# Mutating a minibinder against a glyoxalase family protein

The target is a glyoxalase family protein from Lactobacillaceae.

Target sequence: MLIIDCVVKDAIKVYQTYATVFETRLIESSKNLPNLSFNEVIFEIEDMQFHLFDANPQMGWQVPDPNAVQSMWFNIVVNDAHALFERAISAGFEVVVPLMKDEELGIWNSVVKDPFNYSWVIEQNIHEVDFSTRRQILNKRIQKLK

Starting binder: GRYPNLKDVKKLYEFAKNATADDFEELIDEIRKYGGAFFFGMLNLVPEEDTKEEIIKKFADALEEIIKYRKKR

Structure prediction before any mutation:
């Protein structure tokens, strides 16, 4: 099992926001436990487990730098990308790349940044394109951009 | 690179809106400064059959759409 750990400012509030956007399954929450030095929430989106925990200087846990280089993002593939994208925007996610159809790759694709500075690619499959064909398409596009 | 903020997006939009085919490489270089999923996501706008002018228009339209979503906030 792979679990993704995310440092956030307020794990309880972040989970509440994610629950309005994504179909989540709550596993554990520290919300009702007394006298804690930090909060944490464990939940699932699709088949992926997330562990949110509060930033804590004593532990060296820091939230993402909003101005840092983007080297990692979540890629979520859903049956209705339009519905998910609109819920994300309504919940305060920022549009980085608008939801657009890519006919050649057979997908809907978008990039959003949540209010907690984690990035999400929202994607929907329309039809299958094998890996070799996808790579040829992308290579031609890259060559055209020089 | 970082994602573009609203000021960056508006600047890119004004450049793309006024660009011609002669400006294509400069526009791509400006967009390329913003790495990560932004540049790759914008690559969706580059079908093999499109001319440079068609691609510039698609970039401008996408940038304008980003601005519209940011104004709704």
């Amino acid at each position: 099992m792979l679990i993704i750990d995310c440092v956030v400012k307020d794990a309880i509030k972040v989970y509440q926001t994610y629950a309005t956007v994504f179909e989540t399954r709550l596993i554990e929450s520290s919300k009702n436990l007394p006298n804690l030095s930090f909060n944490e929430v464990i939940f699932e989106i699709e088949d992926m487990q997330f562990h949110l925990f509060d930033a804590n200087p004593q532990m060296g846990w820091q939230v993402p730098d909003p101005n840092a280089v983007q080297s990692m993002w979540f890629n979520i593939v859903v049956n209705d990308a339009h519905a998910l994208f609109e819920r994300a925007i309504s919940a305060g996610f920022e549009v980085v790349v608008p939801l657009m159809k890519d006919e050649e790759l057979g997908i809907w694709n978008s990039v959003v940044k949540d209010p907690f500075n984690y990035s999400w690619v929202i994607e929907q499959n329309i039809h299958e394109v094998d890996f070799s064909t996808r790579r040829q398409i992308l290579n031609k596009r890259i060559q055209k951009l020089k | 690179g970082r994602y573009p903020n609203l000021k960056d997006v508006k600047k890119l939009y004004e450049f793309a809106k006024n660009a011609t085919a002669d400006d294509f490489e400069e526009l791509i270089d400006e967009i390329r400064k913003y790495g990560g999923a932004f540049f790759f996501g914008m690559l969706n706008l580059v079908p093999e059959e499109d001319t440079k002018e068609e691609i510039i228009k698609k970039f401008a339209d996408a940038l304008e759409e980003i601005i519209k979503y940011r104004k709704k906030r």

All structures and binding changes described here are computed predictions, not laboratory measurements.

## The binder's ends and outer contacts

If you make R2K in this binder, predicted binding goes down. Lysine rests against target Asn67 as arginine does, but the neighboring binder Gly1 loses its backbone hydrogen bond with target Gln70, which may explain the drop. The starting design remains the incumbent, the best so far.

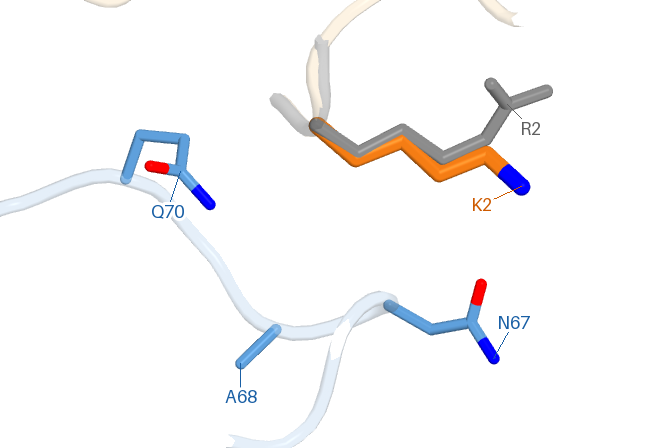
R2K beside target Asn67, Ala68 and Gln70, with the old side chain gray, the new one orange and target residues blue. Only one of the repeated predictions is pictured each time, with dashes for its possible hydrogen bonds; the text follows the consensus of the predictions, so the two can differ.

Modelled binding after D50E+R73A is far worse than that of the incumbent. Beforehand, binder Asp50 makes a backbone hydrogen bond to target Lys144, and binder Arg73 grazes target Glu94. The mutant cannot be placed reliably on the target, so its contacts offer no explanation.

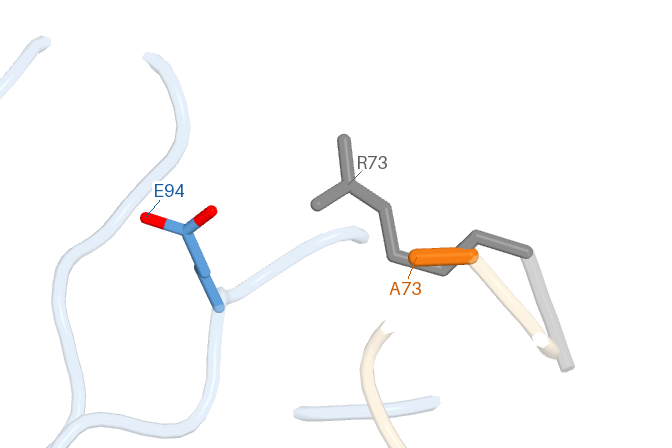
R73A with target Glu94.

I28T+Y69K seems to diminish predicted affinity. In binder helix 2, Thr28 keeps the contact with target Leu145 and adds a hydrogen bond to its backbone. In helix 4, Tyr69 covers target Phe85, Ile89 and Val95, whereas lysine reaches only Val95. Uncovering that hydrophobic patch is a plausible cost, though neither mutation is tested alone.

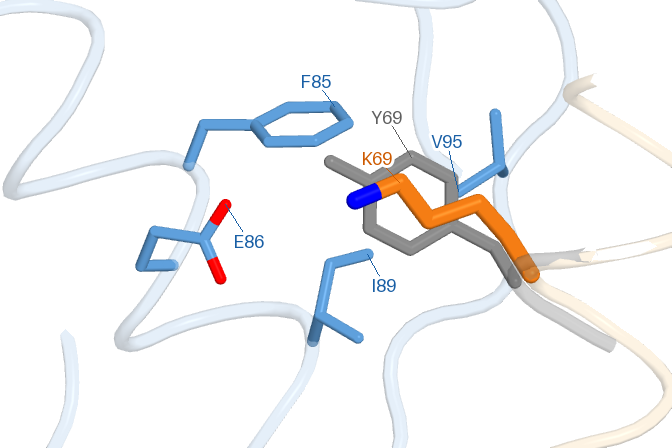
Y69K with target Phe85, Ile89 and Val95.

## The loops and helices facing the target's strands

Our model estimates that A37P+P47E boosts binding, and this mutant becomes the incumbent. Binder Pro37 lies against target Trp73 and Val111, as alanine does, and its ring may stiffen the loop. Binder Glu47 gives up a backbone hydrogen bond to target Lys144, while binder Asn44 gains a hydrogen bond to target Asn109. Either mutation could be responsible.

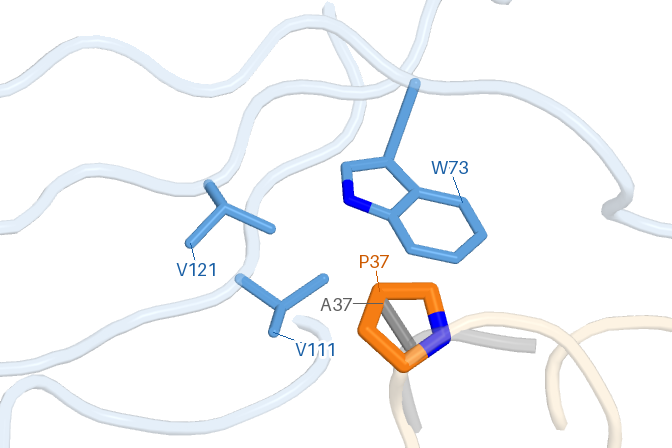
A37P with target Trp73, Val111 and Val121.

Once P37I is introduced, binding is expected to decrease relative to the incumbent. Isoleucine still meets target Trp73 and Val111, but the bond between binder Gly1 and target Gln70 disappears. Proline's advantage may therefore lie in backbone shape more than in hydrophobic surface.

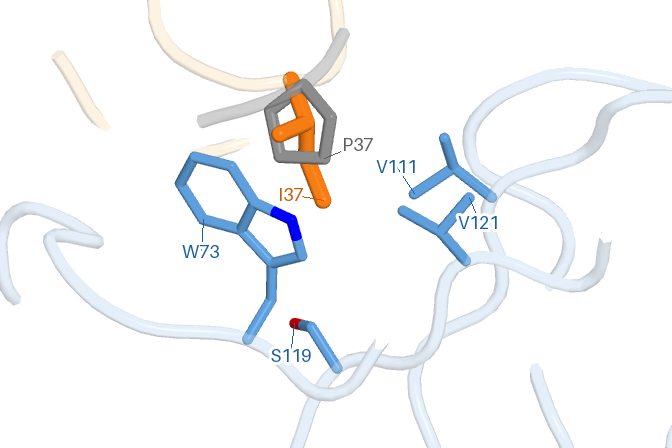
P37I with target Trp73, Val111, Ser119 and Val121.

If you make R2K in the present incumbent, predicted binding stays put, and the mutation is not kept. The contact with target Asn67 persists, and this time binder Gly1 keeps its hydrogen bond. The same substitution can behave differently in different backgrounds.

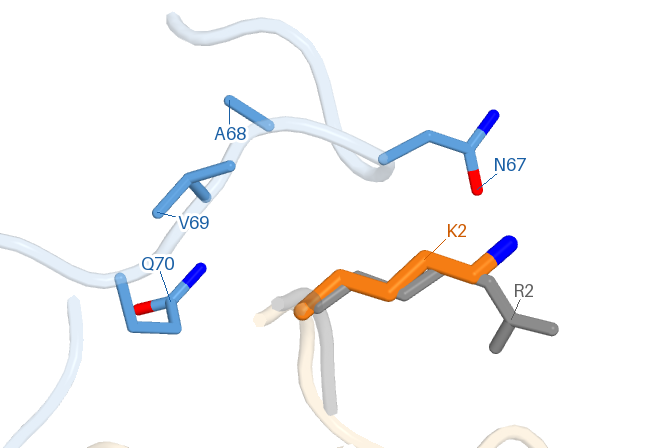
R2K with target Asn67, Ala68, Val69 and Gln70.

Computed binding after F38H+E65I is far worse than that of the incumbent. Binder positions 38 and 65 still touch target Val96 and Pro98, respectively, but hydrogen bonds from binder Gly1 to target Gln70 and binder Asn44 to target Asn109 are lost. Polar histidine may suit the valine surface poorly, although E65I could share the blame.

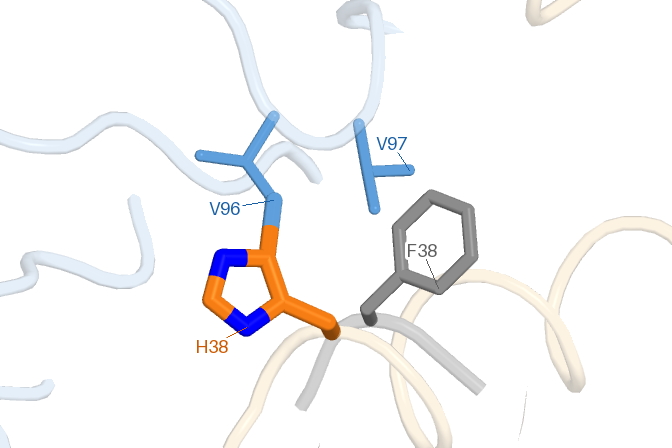
F38H with target Val96 and Val97.

P37V+L45T seems to diminish predicted affinity sharply. Binder Val37 retains proline's partners and adds target Val121, while binder Thr45 stays against target Met100. The contacts do not explain the loss, though a looser loop or a more polar neighbor for the methionine might.

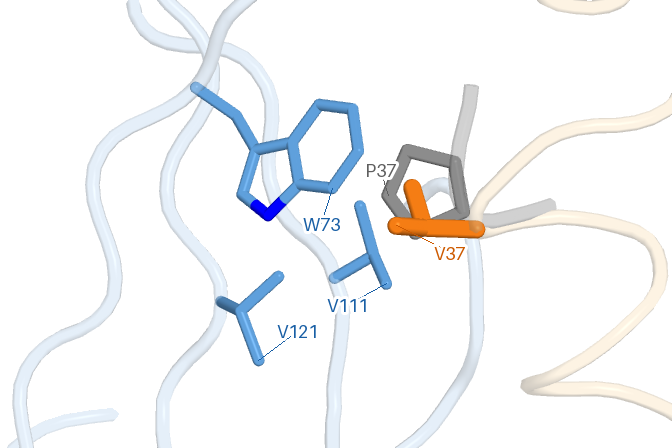
P37V with target Trp73, Val111 and Val121.

## The polar margins

Our model estimates that R2K+N44S+K52D leaves binding about the same, so the incumbent stands. In binder helix 3, Ser44 hydrogen-bonds to target Asp102, where asparagine bonds to target Asn109, perhaps an even exchange. Binder Lys2 only brushes target Asn67 and Ala68, and binder position 52 has no lasting contact in either form.

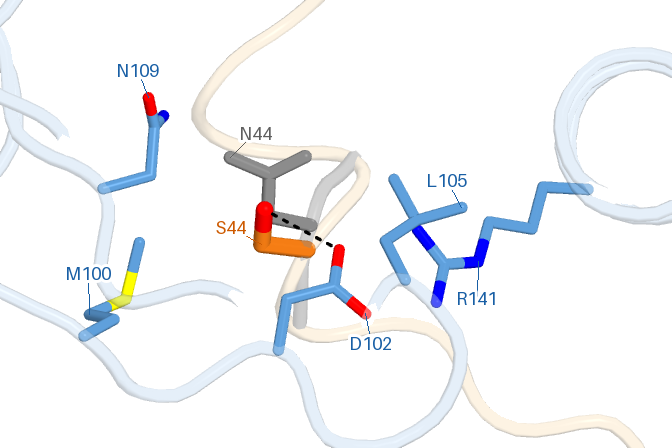
N44S with target Asp102 and Asn109.

With Y3R+R32M+E48V, binding is expected to fall below that of the incumbent. Binder Arg3 preserves tyrosine's hydrogen bond to target Ser119 and adds one to the backbone of target Asn117, but leaves target Val96. Binder Val48 cannot form glutamate's salt bridge with target Lys140, and binder Met32 loses a faint contact with target Leu145. The new hydrogen bond apparently fails to repay these losses.

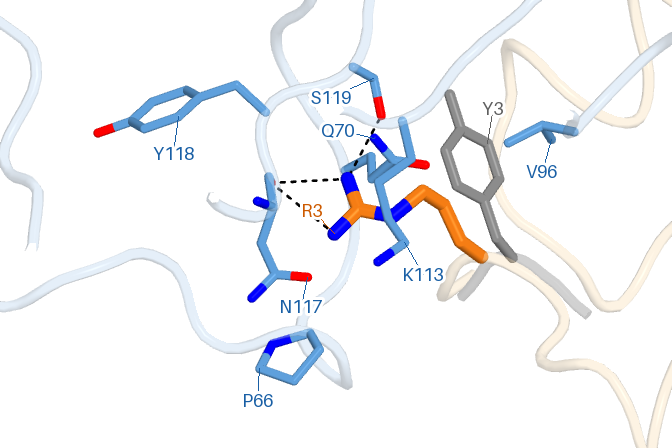
Y3R with target Gln70, Val96, Lys113, Asn117 and Ser119.

## The binder's helices

If you make A62V, predicted binding goes up, giving a new incumbent. Alanine in binder helix 4 scarcely reaches target Pro98 and Met100, whereas valine sits against both. Here a single mutation earns the credit, probably because its extra methyl groups fill a hydrophobic gap.

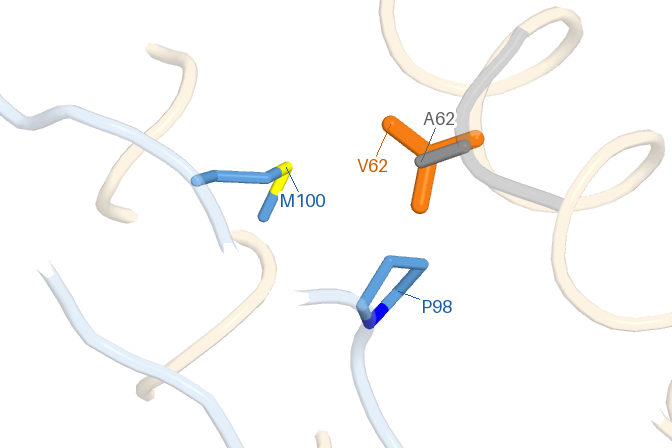
A62V with target Pro98 and Met100.

Predicted binding after G1A+L43M+Y69Q is far worse than that of the incumbent. Binder Ala1 keeps the backbone bond with target Gln70, and binder Met43 extends beyond target Leu145 to Arg141 and Ile142. Binder Gln69, however, loses target Phe85, as lysine does at that position. This again suggests, without isolating it, a need for the aromatic ring.

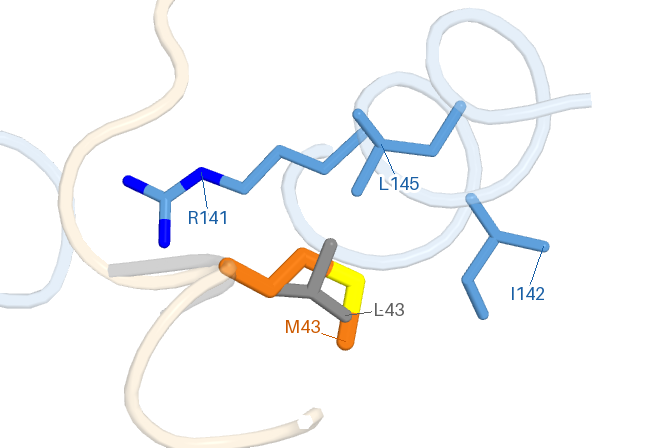
L43M with target Arg141, Ile142 and Leu145.

R2K+I31L+N44S seems to enhance predicted affinity, and all three mutations are carried forward. Binder Lys2 stays against target Asn67, and binder Ser44 touches target Asp102 without bonding to Asn109. A likely repulsion between binder Glu48 and target Glu104 also disappears. Since R2K and N44S bring no gain alongside K52D, Leu31 may help by adjusting the binder's own packing, as it has no stable target contact. The background now includes A62V, however, which clouds the comparison.

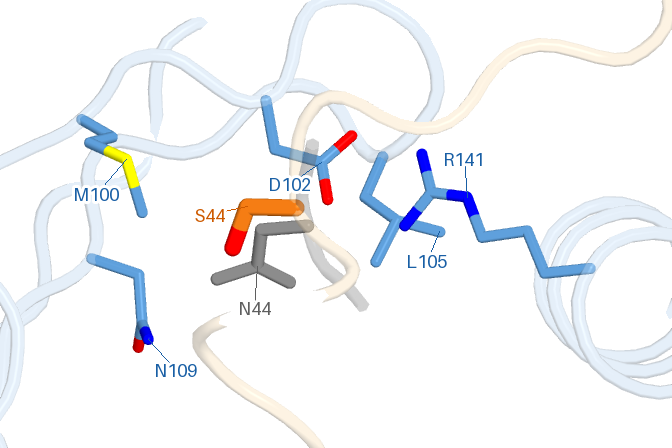
N44S with target Met100, Asp102 and Asn109.

Our model estimates that L6D+F15M boosts binding, and this mutant takes over as incumbent. Both positions lie in binder helix 1, and neither original residue holds a target contact. Met15 makes none either, while Asp6 approaches the like-charged target Glu94, normally a liability. The contacts do not account for this gain.

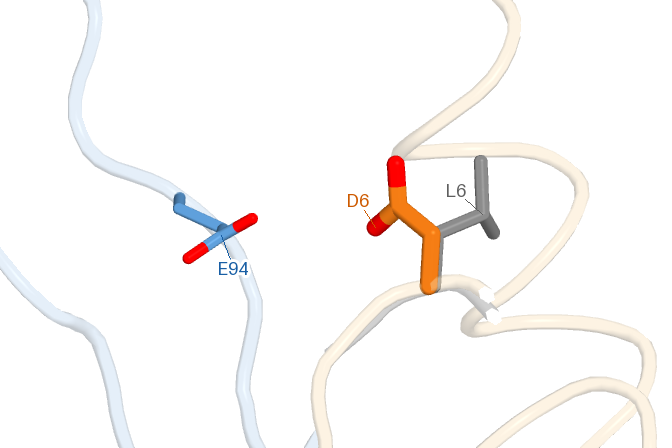
L6D with target Glu94.

## The flanking loops and helix 3

Once E47R+E48M is introduced, binding is expected to stay level with the incumbent, which is retained. Binder Glu47 only skims the target, whereas Arg47 forms salt bridges with target Asp102 and Glu103 but nears the positive target Arg141. Binder Met48 forfeits the bridge to target Lys140, and binder Arg70 loses its bridge to target Glu94. Gains and losses plausibly cancel.

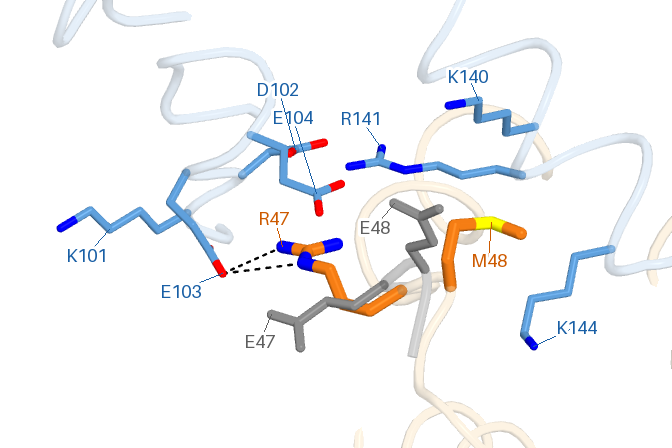
E47R+E48M with target Asp102, Glu103, Glu104, Lys140, Arg141 and Lys144.

If you make K2Y+F38Y, predicted binding goes down steeply. Binder position 2 shifts from target Asn67 to Ala68 and Val69, and binder Tyr3 loses target Val111. Binder Tyr38 still lies against target Val96 and Val97, but brings a hydroxyl to this nonpolar surface. Either the rearranged loop contacts or the added polarity could be responsible.

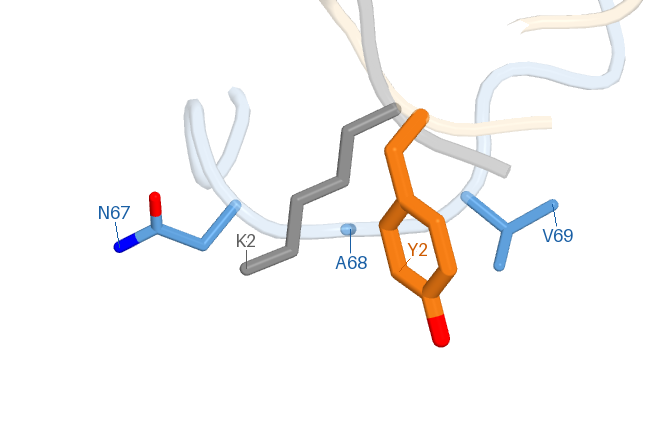
K2Y with target Asn67, Ala68 and Val69.

## The interface as a whole

The best design carries R2K+L6D+F15M+I31L+A37P+N44S+P47E+A62V. Its interface is modelled with confidence, and its predicted binding is far better than that of the starting design.

Final binder: GKYPNDKDVKKLYEMAKNATADDFEELIDELRKYGGPFFFGMLSLVEEEDTKEEIIKKFADVLEEIIKYRKKR

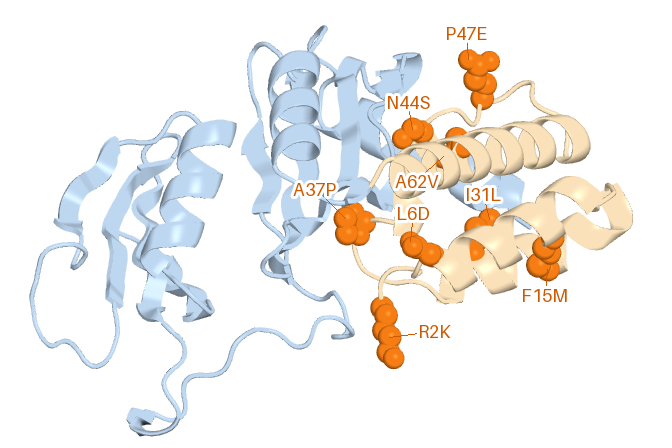
The final complex, with the target pale blue, the binder pale orange and side chains that differ from the start as orange spheres.

The predictions favor hydrophobic cover along the target's strands and the adjoining Pro98. The clearest preferences are valine over alanine at binder position 62, against target Pro98 and Met100, and proline over isoleucine at binder position 37, against target Trp73 and Val111. Combined mutants also suggest keeping three aromatic binder residues: Tyr3 by target Val96 and Ser119, Phe38 on target Val96 and Val97, and Tyr69 on target Phe85 and Val95.

Elsewhere, the favored design surrounds target Leu145 with the binder's nonpolar Phe24, Ile28, Phe39 and Leu43. Backbone hydrogen bonds tie binder Gly1 to target Gln70, and binder Glu48 and Asp50 to target Lys144. Binder position 44 accepts asparagine or serine, and position 2 accepts arginine or, depending on background, lysine.

The predictions argue against polar replacements for the aromatic residues, beta-branched residues at binder position 37, and changes that break binder Gly1's hydrogen bond. D50E+R73A and K2Y+F38Y are also best avoided, and new salt bridges bring no predicted gain when they come at the expense of existing ones.